Designing a minibinder against a Treponema ASCH domain protein

The target was an ASCH domain-containing protein from Treponema. Its binding site was mostly helical, mixing acidic side chains with aromatic and aliphatic ones.

Target sequence: MTIGEYWDKFLAESKQNPDEVGFSGELSFAERGVVGNEQLALVLSGKRTVTFTAFDSYAINREPLPVSGEVFIVEDKDGEPRGIVEVTDVSVIPFGEITWELARREGEDESLEEWREKQRDYMEDEAALCGFEFTDSSKVVCEVFRLIYR

The starting binder, with 65 residues and three helices: GYEFKSVRQLVRHVLAPLLDVLERGLSEAELRRRIEPFRGAVEESDFETVSARAIAVFRRKVAAQ

Predicted starting complex, target first:
């Protein structure tokens, strides 16, 4: 099923007007292979309700931050649409100040220290790819979301 | 086909995920092959720059193993 067909199915089942409702993009696991399906399962089960992006990724590209109410189509490792999430909160928090209460909503880690170690590595890679530096004082865009369709 | 509006989207949806789940035995040549289909997704100069950075990150991660 295409992204457009999936979206139309959602609108029909929720009885929404296609001229008044749209989605802002995709939450994709396509390039993560088998690991991507495991992460998708966390989202579809409600165990993952947050995603993190380095603030400077938006800034260097002169892009607006996401806002509450935005809707994203969740795709599996093969790019097939599997769910829809709605952003319910957006906050900008220095990496070193992100609490376990927030970090644990990603659903993968047993402790704040475990989460920080893995996430720092990921953010440093993201920074290197985009051409900025990332440290524990760097700001992180924290998007909280909920599953609204599958 | 994806069409990205910025390097950020290419990085977030493709490059960082590939490097995050780096498979044992993945070669630099295979990484280049997996990146190449996205050449048209952003401006050519941006693609060349970010691809070179992806190779540099890959080499650093392999050296650290």
């Amino acid at each position: 099923m295409t992204i457009g067909e999936y979206w139309d199915k959602f609108l029909a089942e929720s009885k929404q007007n296609p001229d008044e409702v749209g989605f802002s993009g995709e939450l994709s696991f396509a390039e993560r292979g088998v690991v991507g399906n495991e992460q998708l399962a966390l989202v579809l089960s409600g165990k993952r309700t947050v995603t993190f992006t380095a603030f400077d990724s938006y800034a260097i590209n002169r892009e607006p931050l996401p806002v509450s109410g935005e809707v994203f189509i969740v795709e599996d490792k093969d790019g097939e649409p599997r769910g829809i999430v709605e952003v319910t909160d957006v906050s900008v928090i220095p990496f070193g100040e992100i609490t376990w209460e927030l970090a644990r909503r990603e659903g993968e880690d047993e402790s704040l220290e475990e989460w920080r170690e893995k996430q720092r590595d990921y953010m440093e890679d993201e920074a290197a790819l985009c051409g900025f530096e990332f440290t524990d004082s760097s700001k992180v865009v924290c998007e909280v979301f909920r599953l609204i369709y599958r | 086909g994806y069409e990205f509006k910025s390097v950020r989207q290419l990085v977030r949806h493709v490059l960082a995920p590939l490097l995050d789940v780096l498979e044992r035995g993945l070669s630099e040549a295979e990484l280049r092959r997996r990146i190449e289909p996205f050449r048209g997704a952003v401006e050519e100069s941006d693609f060349e720059t970010v691809s070179a950075r992806a190779i540099a990150v890959f080499r650093r991660k392999v050296a650290a193993q």

All structures and effects on binding described here were computed by prediction, not measured. Each mutant was built on, and compared with, the best design so far, called the working design.

1. Leu18His and Lys61His changed a leucine resting against target Glu31 and a lysine that formed salt bridges with target Asp121 and Asp125. Introduced into the binder, they severely compromised predicted affinity and were dropped. No reliable pose emerged. Mostly uncharged histidine is a poor partner for aspartates, though either mutation could have been responsible.

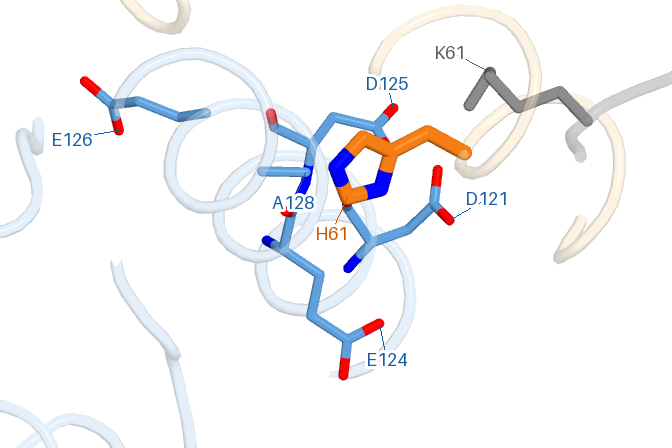
Lys61His overlaid on the earlier pose near target Asp121 and Asp125, with the old side chain gray, the new one orange and target residues blue. Only one of the repeated predictions is pictured each time, with dashes for its possible hydrogen bonds; the text follows the consensus of the predictions, so the two can differ.

2. Lys5Arg and His13Tyr altered a loop lysine with no lasting contact and a first-helix histidine that grazed target Glu26, Ser28 and Glu31. Following these mutations, predicted binding was enhanced, and both entered the working design. Tyr13 hydrogen-bonded to the backbone of target Glu26 and lay against Leu27 and Ser28. Arg5 found no steady partner, so tyrosine's longer reach was the likelier explanation.

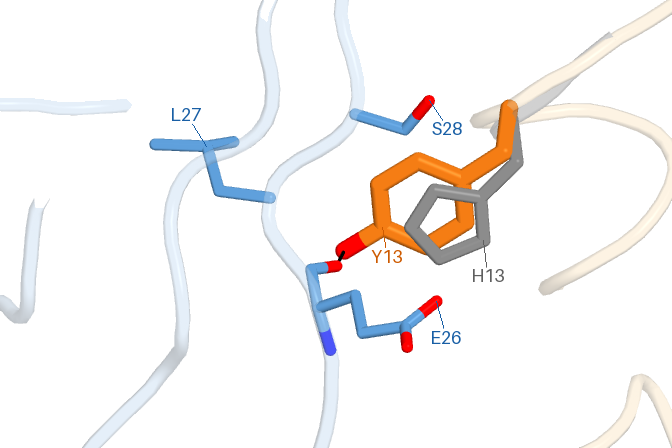
His13Tyr beside target Glu26, Leu27 and Ser28.

3. Leu19Met and Arg53Gln replaced two residues touching target Leu129; the arginine also hydrogen-bonded to the backbone of target Leu129 and Cys130. The pair impaired predicted binding and was discarded. Met19 met target Asp125, while Gln53 bonded to the backbone of target Ala128. Arginine may better suit this end of a target helix, where exposed carbonyls favor positive charge.

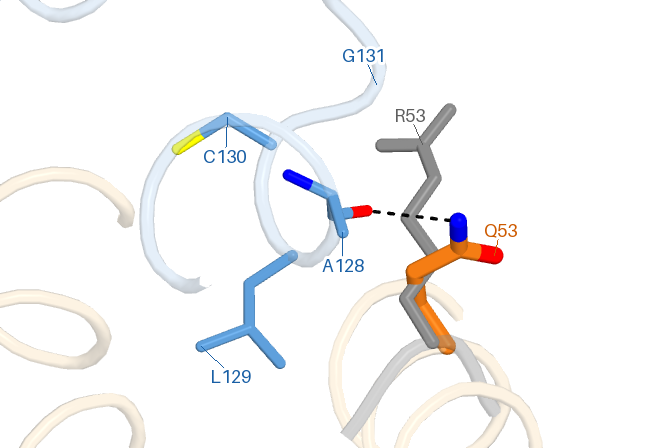
Arg53Gln near target Ala128, Leu129 and Cys130.

4. Ser6His and Leu19Tyr changed a serine hydrogen-bonded to target Glu63 and the leucine against target Leu129. Predicted affinity was roughly conserved, and the working design stayed. In a shifted pose, Tyr19 touched target Tyr122 and bonded to Asp125, but binder residues 6, 12 and 13 lost hydrogen bonds. Gains and losses may have cancelled.

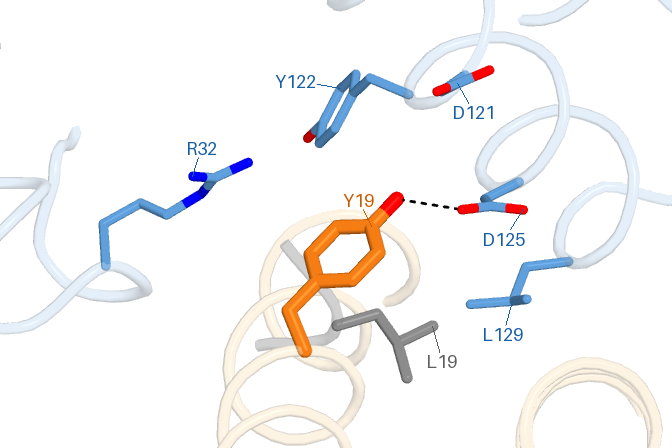
Leu19Tyr near target Tyr122, Asp125 and Leu129.

5. Ala16Phe and Leu19Phe enlarged first-helix residues touching target Tyr122 and Leu129, respectively. Following the change, modelled binding was reduced, and neither was kept. Phe16 spread across target Tyr122, Asp125, Glu126 and Leu129, but binder Tyr13 lost its hydrogen bond. The added bulk may have unsettled neighboring contacts.

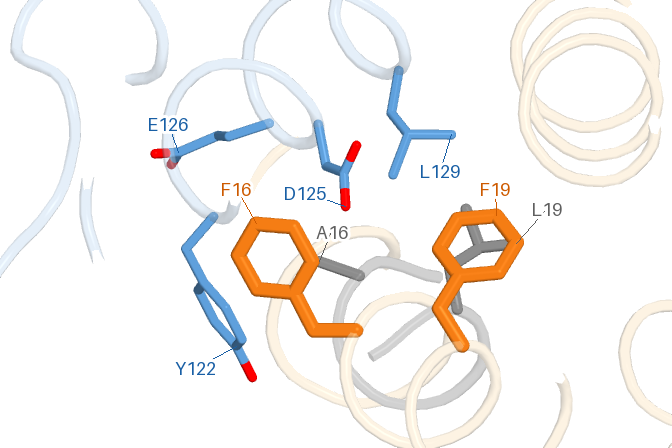
Ala16Phe and Leu19Phe with target Tyr122, Asp125, Glu126 and Leu129.

6. Arg12Thr and Leu18Tyr replaced an arginine hydrogen-bonded to target Thr51 and Thr53 and a leucine now only brushing target Glu31. The pair greatly impaired predicted binding and was rejected. The binder could not be placed with confidence. Threonine was probably too short for arginine's bonds, but position 18 had also changed in the first mutant and might have supported the binder's fold.

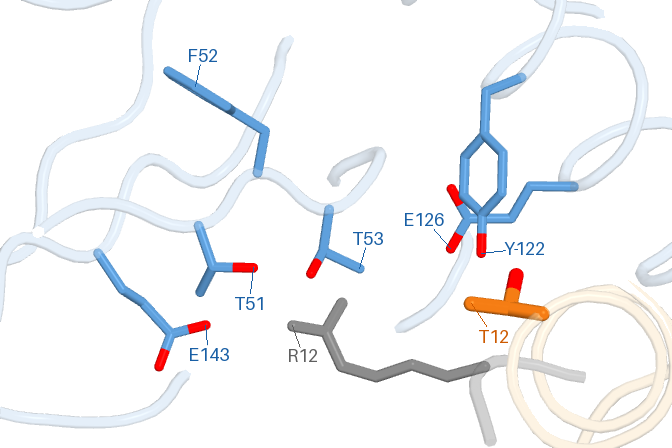
Arg12Thr overlaid on the earlier pose near target Thr51 and Thr53.

7. Ala16Val and Arg53Glu altered the alanine against target Tyr122 and the arginine holding the target backbone. Together they compromised predicted affinity and were set aside. Val16 added contacts with target Asp125 and Glu126, whereas Glu53 hardly reached target Ala128 and Leu129. A carboxylate cannot donate hydrogen bonds to carbonyls, which plausibly contributed.

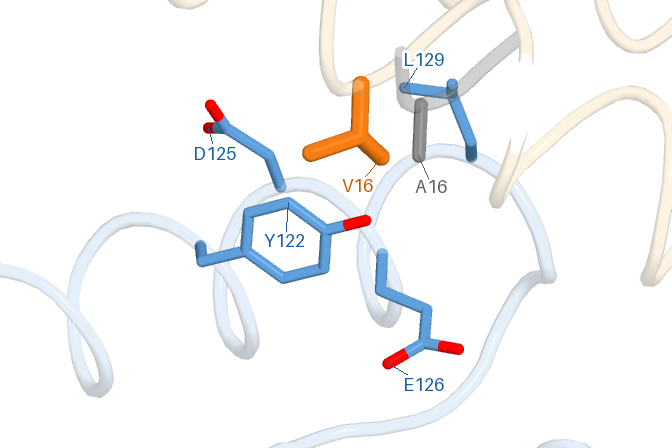
Ala16Val beside target Tyr122, Asp125 and Glu126.

8. Ser6Thr and Pro17Ala changed the serine bonded to target Glu63 and a first-helix proline against target Glu31 and Arg32. Following these mutations, computed binding was enhanced, and both joined the working design. Neither new residue made much contact, but the pose shifted: binder Arg12 left target Thr51 and Thr53 for Glu31, binder Tyr13 also reached Glu31, and binder Val14 met target Leu129. Removing proline may have let the helix straighten and reseat, although that mutation was never tested alone.

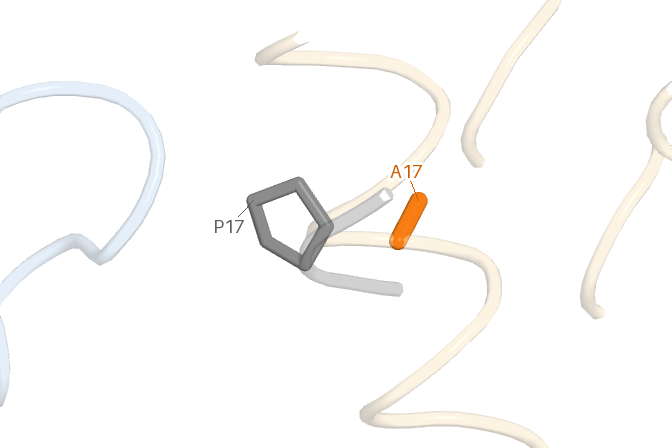
Pro17Ala, with the old binder overlaid on the new pose and no target residue close enough to draw.

9. Val42Ala, in a loop, and Phe58Tyr, in the third helix, changed residues without persistent target contacts. They left predicted binding about where it was and were not adopted. Neither new side chain engaged the target, which probably explained the indifference.

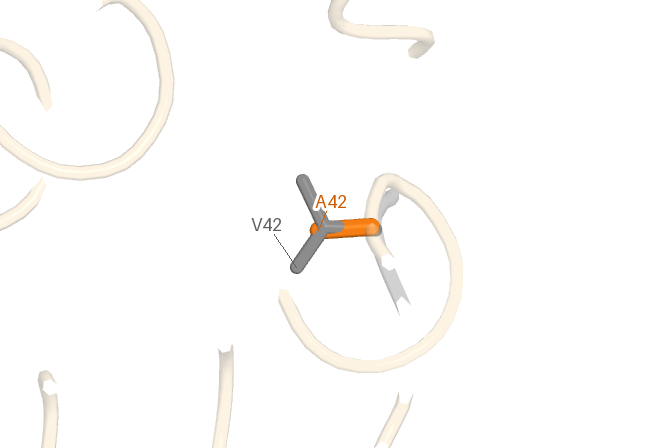
Val42Ala, with no target residue within drawing range.

10. Arg8Lys replaced an arginine that touched target Ser57 and Tyr58 and paired with Glu63, while Leu15Lys replaced a leucine nestled among target Tyr122, Asp125, Glu126 and Leu129. Predicted affinity was severely compromised, and both were dropped. The pose moved, with Lys8 keeping the salt bridge and Lys15 forming new ones to target Glu31 and Glu126. These may not have repaid the cost of burying a charge where leucine had fitted.

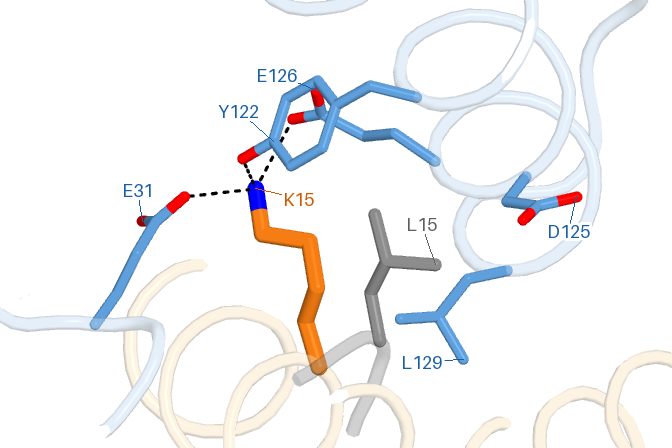
Leu15Lys among target Glu31, Tyr122, Glu126 and Leu129.

11. Val14Trp and Arg53Val changed a valine touching target Leu129 and the arginine bonded to that residue's backbone. Afterward, predicted binding was sharply reduced, so the working design stood. Trp14 made no stable contact, and Val53 touched target Ala128 and Leu129 without hydrogen bonds. Weakening the hold on Leu129 from two helices was a likely cause.

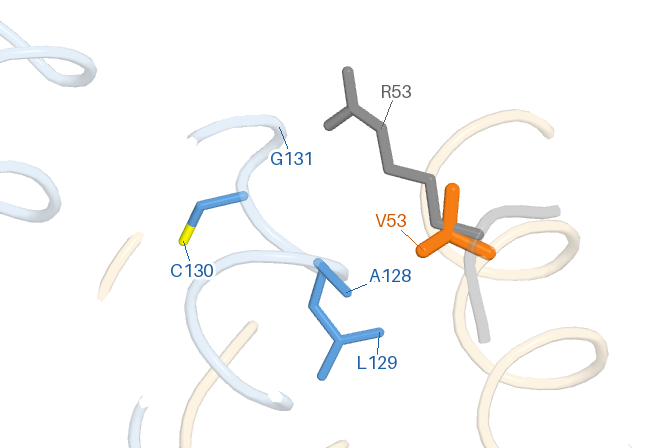
Arg53Val near target Ala128, Leu129 and Cys130.

12. Leu15Val and Arg53Asp shortened the leucine lying between target Tyr122 and Leu129 and the arginine capping that target helix. The combination greatly impaired modelled binding and was discarded. With no dependable pose, contacts offered no explanation, but valine may have underfilled the patch while aspartate repelled the backbone carbonyls.

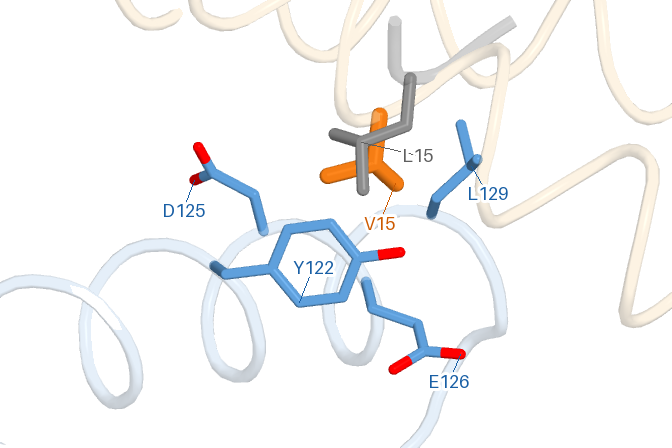
Leu15Val with target Tyr122, Asp125, Glu126 and Leu129.

13. Arg53Gln and Val57Ile changed the capping arginine and a third-helix valine that skimmed target Asp125, Ala128 and Leu129. Introduced together, they lowered predicted affinity and were not retained. Ile57 settled against target Ala128 and Leu129, and Gln53 again bonded to the Ala128 backbone. The echo of the third mutant suggested that glutamine was an inadequate substitute.

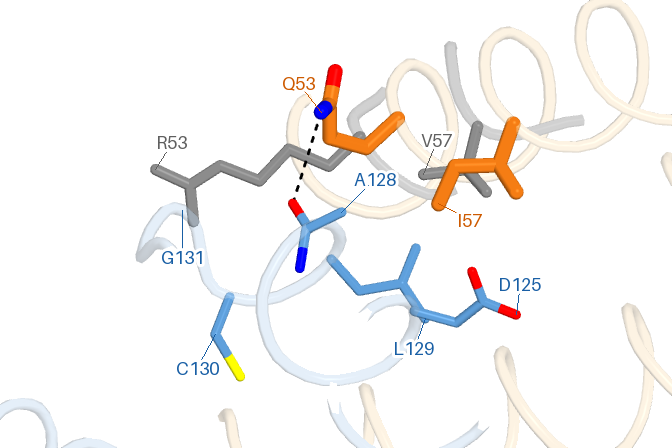
Arg53Gln and Val57Ile near target Asp125, Ala128, Leu129 and Cys130.

14. Arg5Lys and Val11Trp replaced an arginine that by now formed a salt bridge with target Glu26 and a valine against target Leu129 and Cys130. Following these mutations, predicted binding fell steeply, and neither was kept. Lys5 scarcely reached Glu26, while Trp11 left Leu129 and touched target Ile60, Asn61 and Cys130. Both the lost bridge and the oversized ring could have mattered.

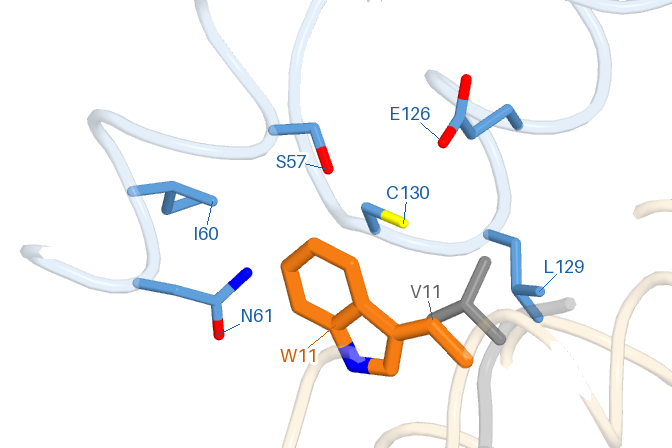
Val11Trp among target Ile60, Asn61, Leu129 and Cys130.

15. Arg5Leu and Val50Asp changed the arginine paired with target Glu26 and a third-helix valine at the fringe of target Leu129. They strongly impaired computed binding and were rejected. Leu5 had no lasting partner, Asp50 remained peripheral, and binder Arg53 lost its bond to the Leu129 backbone. Removing positive charge and adding negative charge probably suited this acidic site poorly.

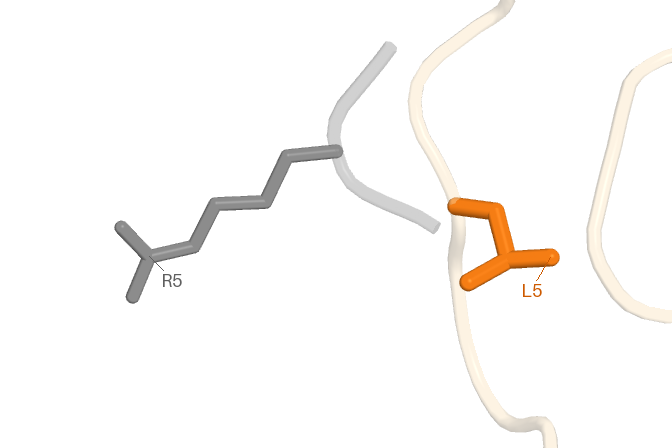
Arg5Leu, with the old binder overlaid on the new pose and no target residue near enough to show.

16. Val11Pro and Leu19Tyr altered the valine against target Leu129 and Cys130 and a leucine now touching target Tyr122. The mutant's predicted affinity was compromised, and it was dropped. In a shifted pose, Pro11 retained only Cys130, while Tyr19 again bonded to target Asp125. Since the fourth mutant had tolerated Tyr19, helix-distorting proline was the stronger suspect.

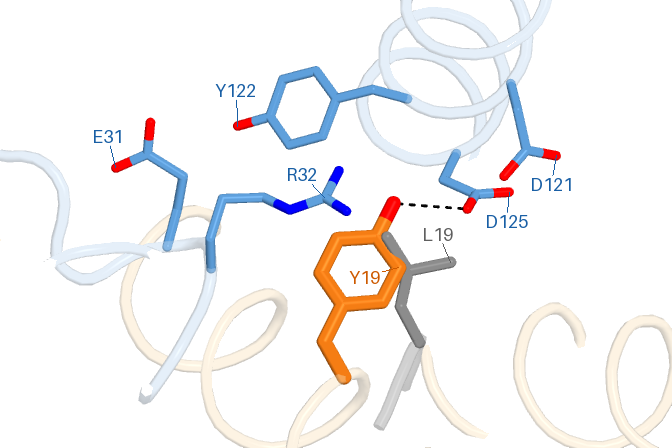
Leu19Tyr beside target Tyr122 and Asp125.

17. Arg8His and Arg53Trp replaced the arginines engaging target Glu63 and the backbone of target Leu129 and Cys130. Following the exchange, modelled binding was reduced, and the working design stayed. His8 bonded to target Glu126 and, through backbone, Asn61; Trp53 lay against target Leu129 and Gly131. These contacts apparently did not make up for the arginines' salt bridge and hydrogen bonds.

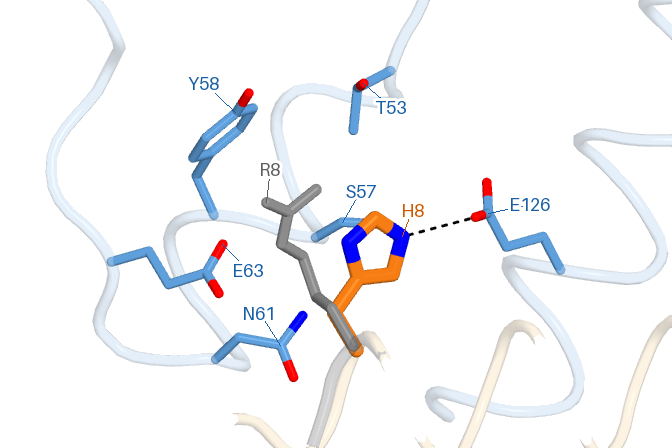
Arg8His near target Ser57, Asn61, Glu63 and Glu126.

18. Val11Ser and Leu15Lys changed two aliphatic residues that together covered the target helix from Tyr122 to Cys130. The pair severely impaired predicted binding and was discarded. No trustworthy pose was found. As in the tenth mutant, making this hydrophobic face of the binder polar was the probable problem.

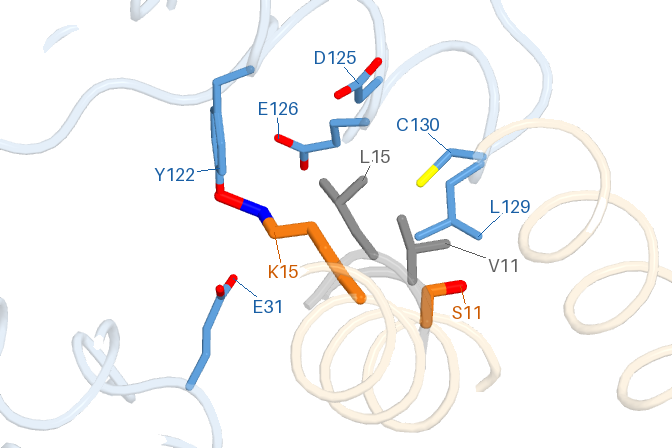
Leu15Lys and Val11Ser with target Tyr122, Glu126, Leu129 and Cys130.

The best design was the eighth mutant, carrying Lys5Arg, Ser6Thr, His13Tyr and Pro17Ala. It had a confidently modelled interface and was predicted to bind far better than the starting binder.

Final sequence: GYEFRTVRQLVRYVLAALLDVLERGLSEAELRRRIEPFRGAVEESDFETVSARAIAVFRRKVAAQ

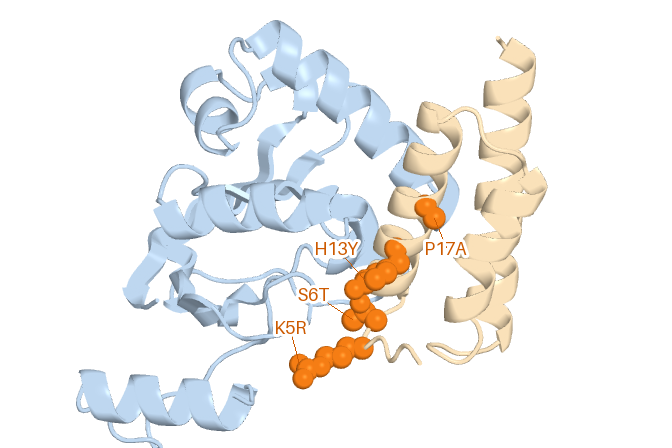
The final complex, with the target pale blue, the binder pale orange and side chains that differ from the start as orange spheres.

Because mutations came in pairs, preferences at single positions remained inferences. The predictions favored an aliphatic center, with binder Val11, Val14, Leu15 and Ala54 gathered around target Leu129, and binder Leu15 and Leu19 against target Tyr122. Beside it, they favored tyrosine at binder position 13, against target Ala30 and Glu31, and alanines at positions 16 and 17. Around the edge they favored long, positive side chains: binder Arg5, Arg8 and Lys61 paired with target Glu26, Glu63 and Asp125, respectively, and binder Arg53 held the backbone of target Leu129 and Cys130. They disfavored mutants that replaced Arg53, put charge or a shorter side chain at position 15, added proline at 11, placed bulky rings at 11, 14 or 16, or brought acidic residues toward the target's helix end.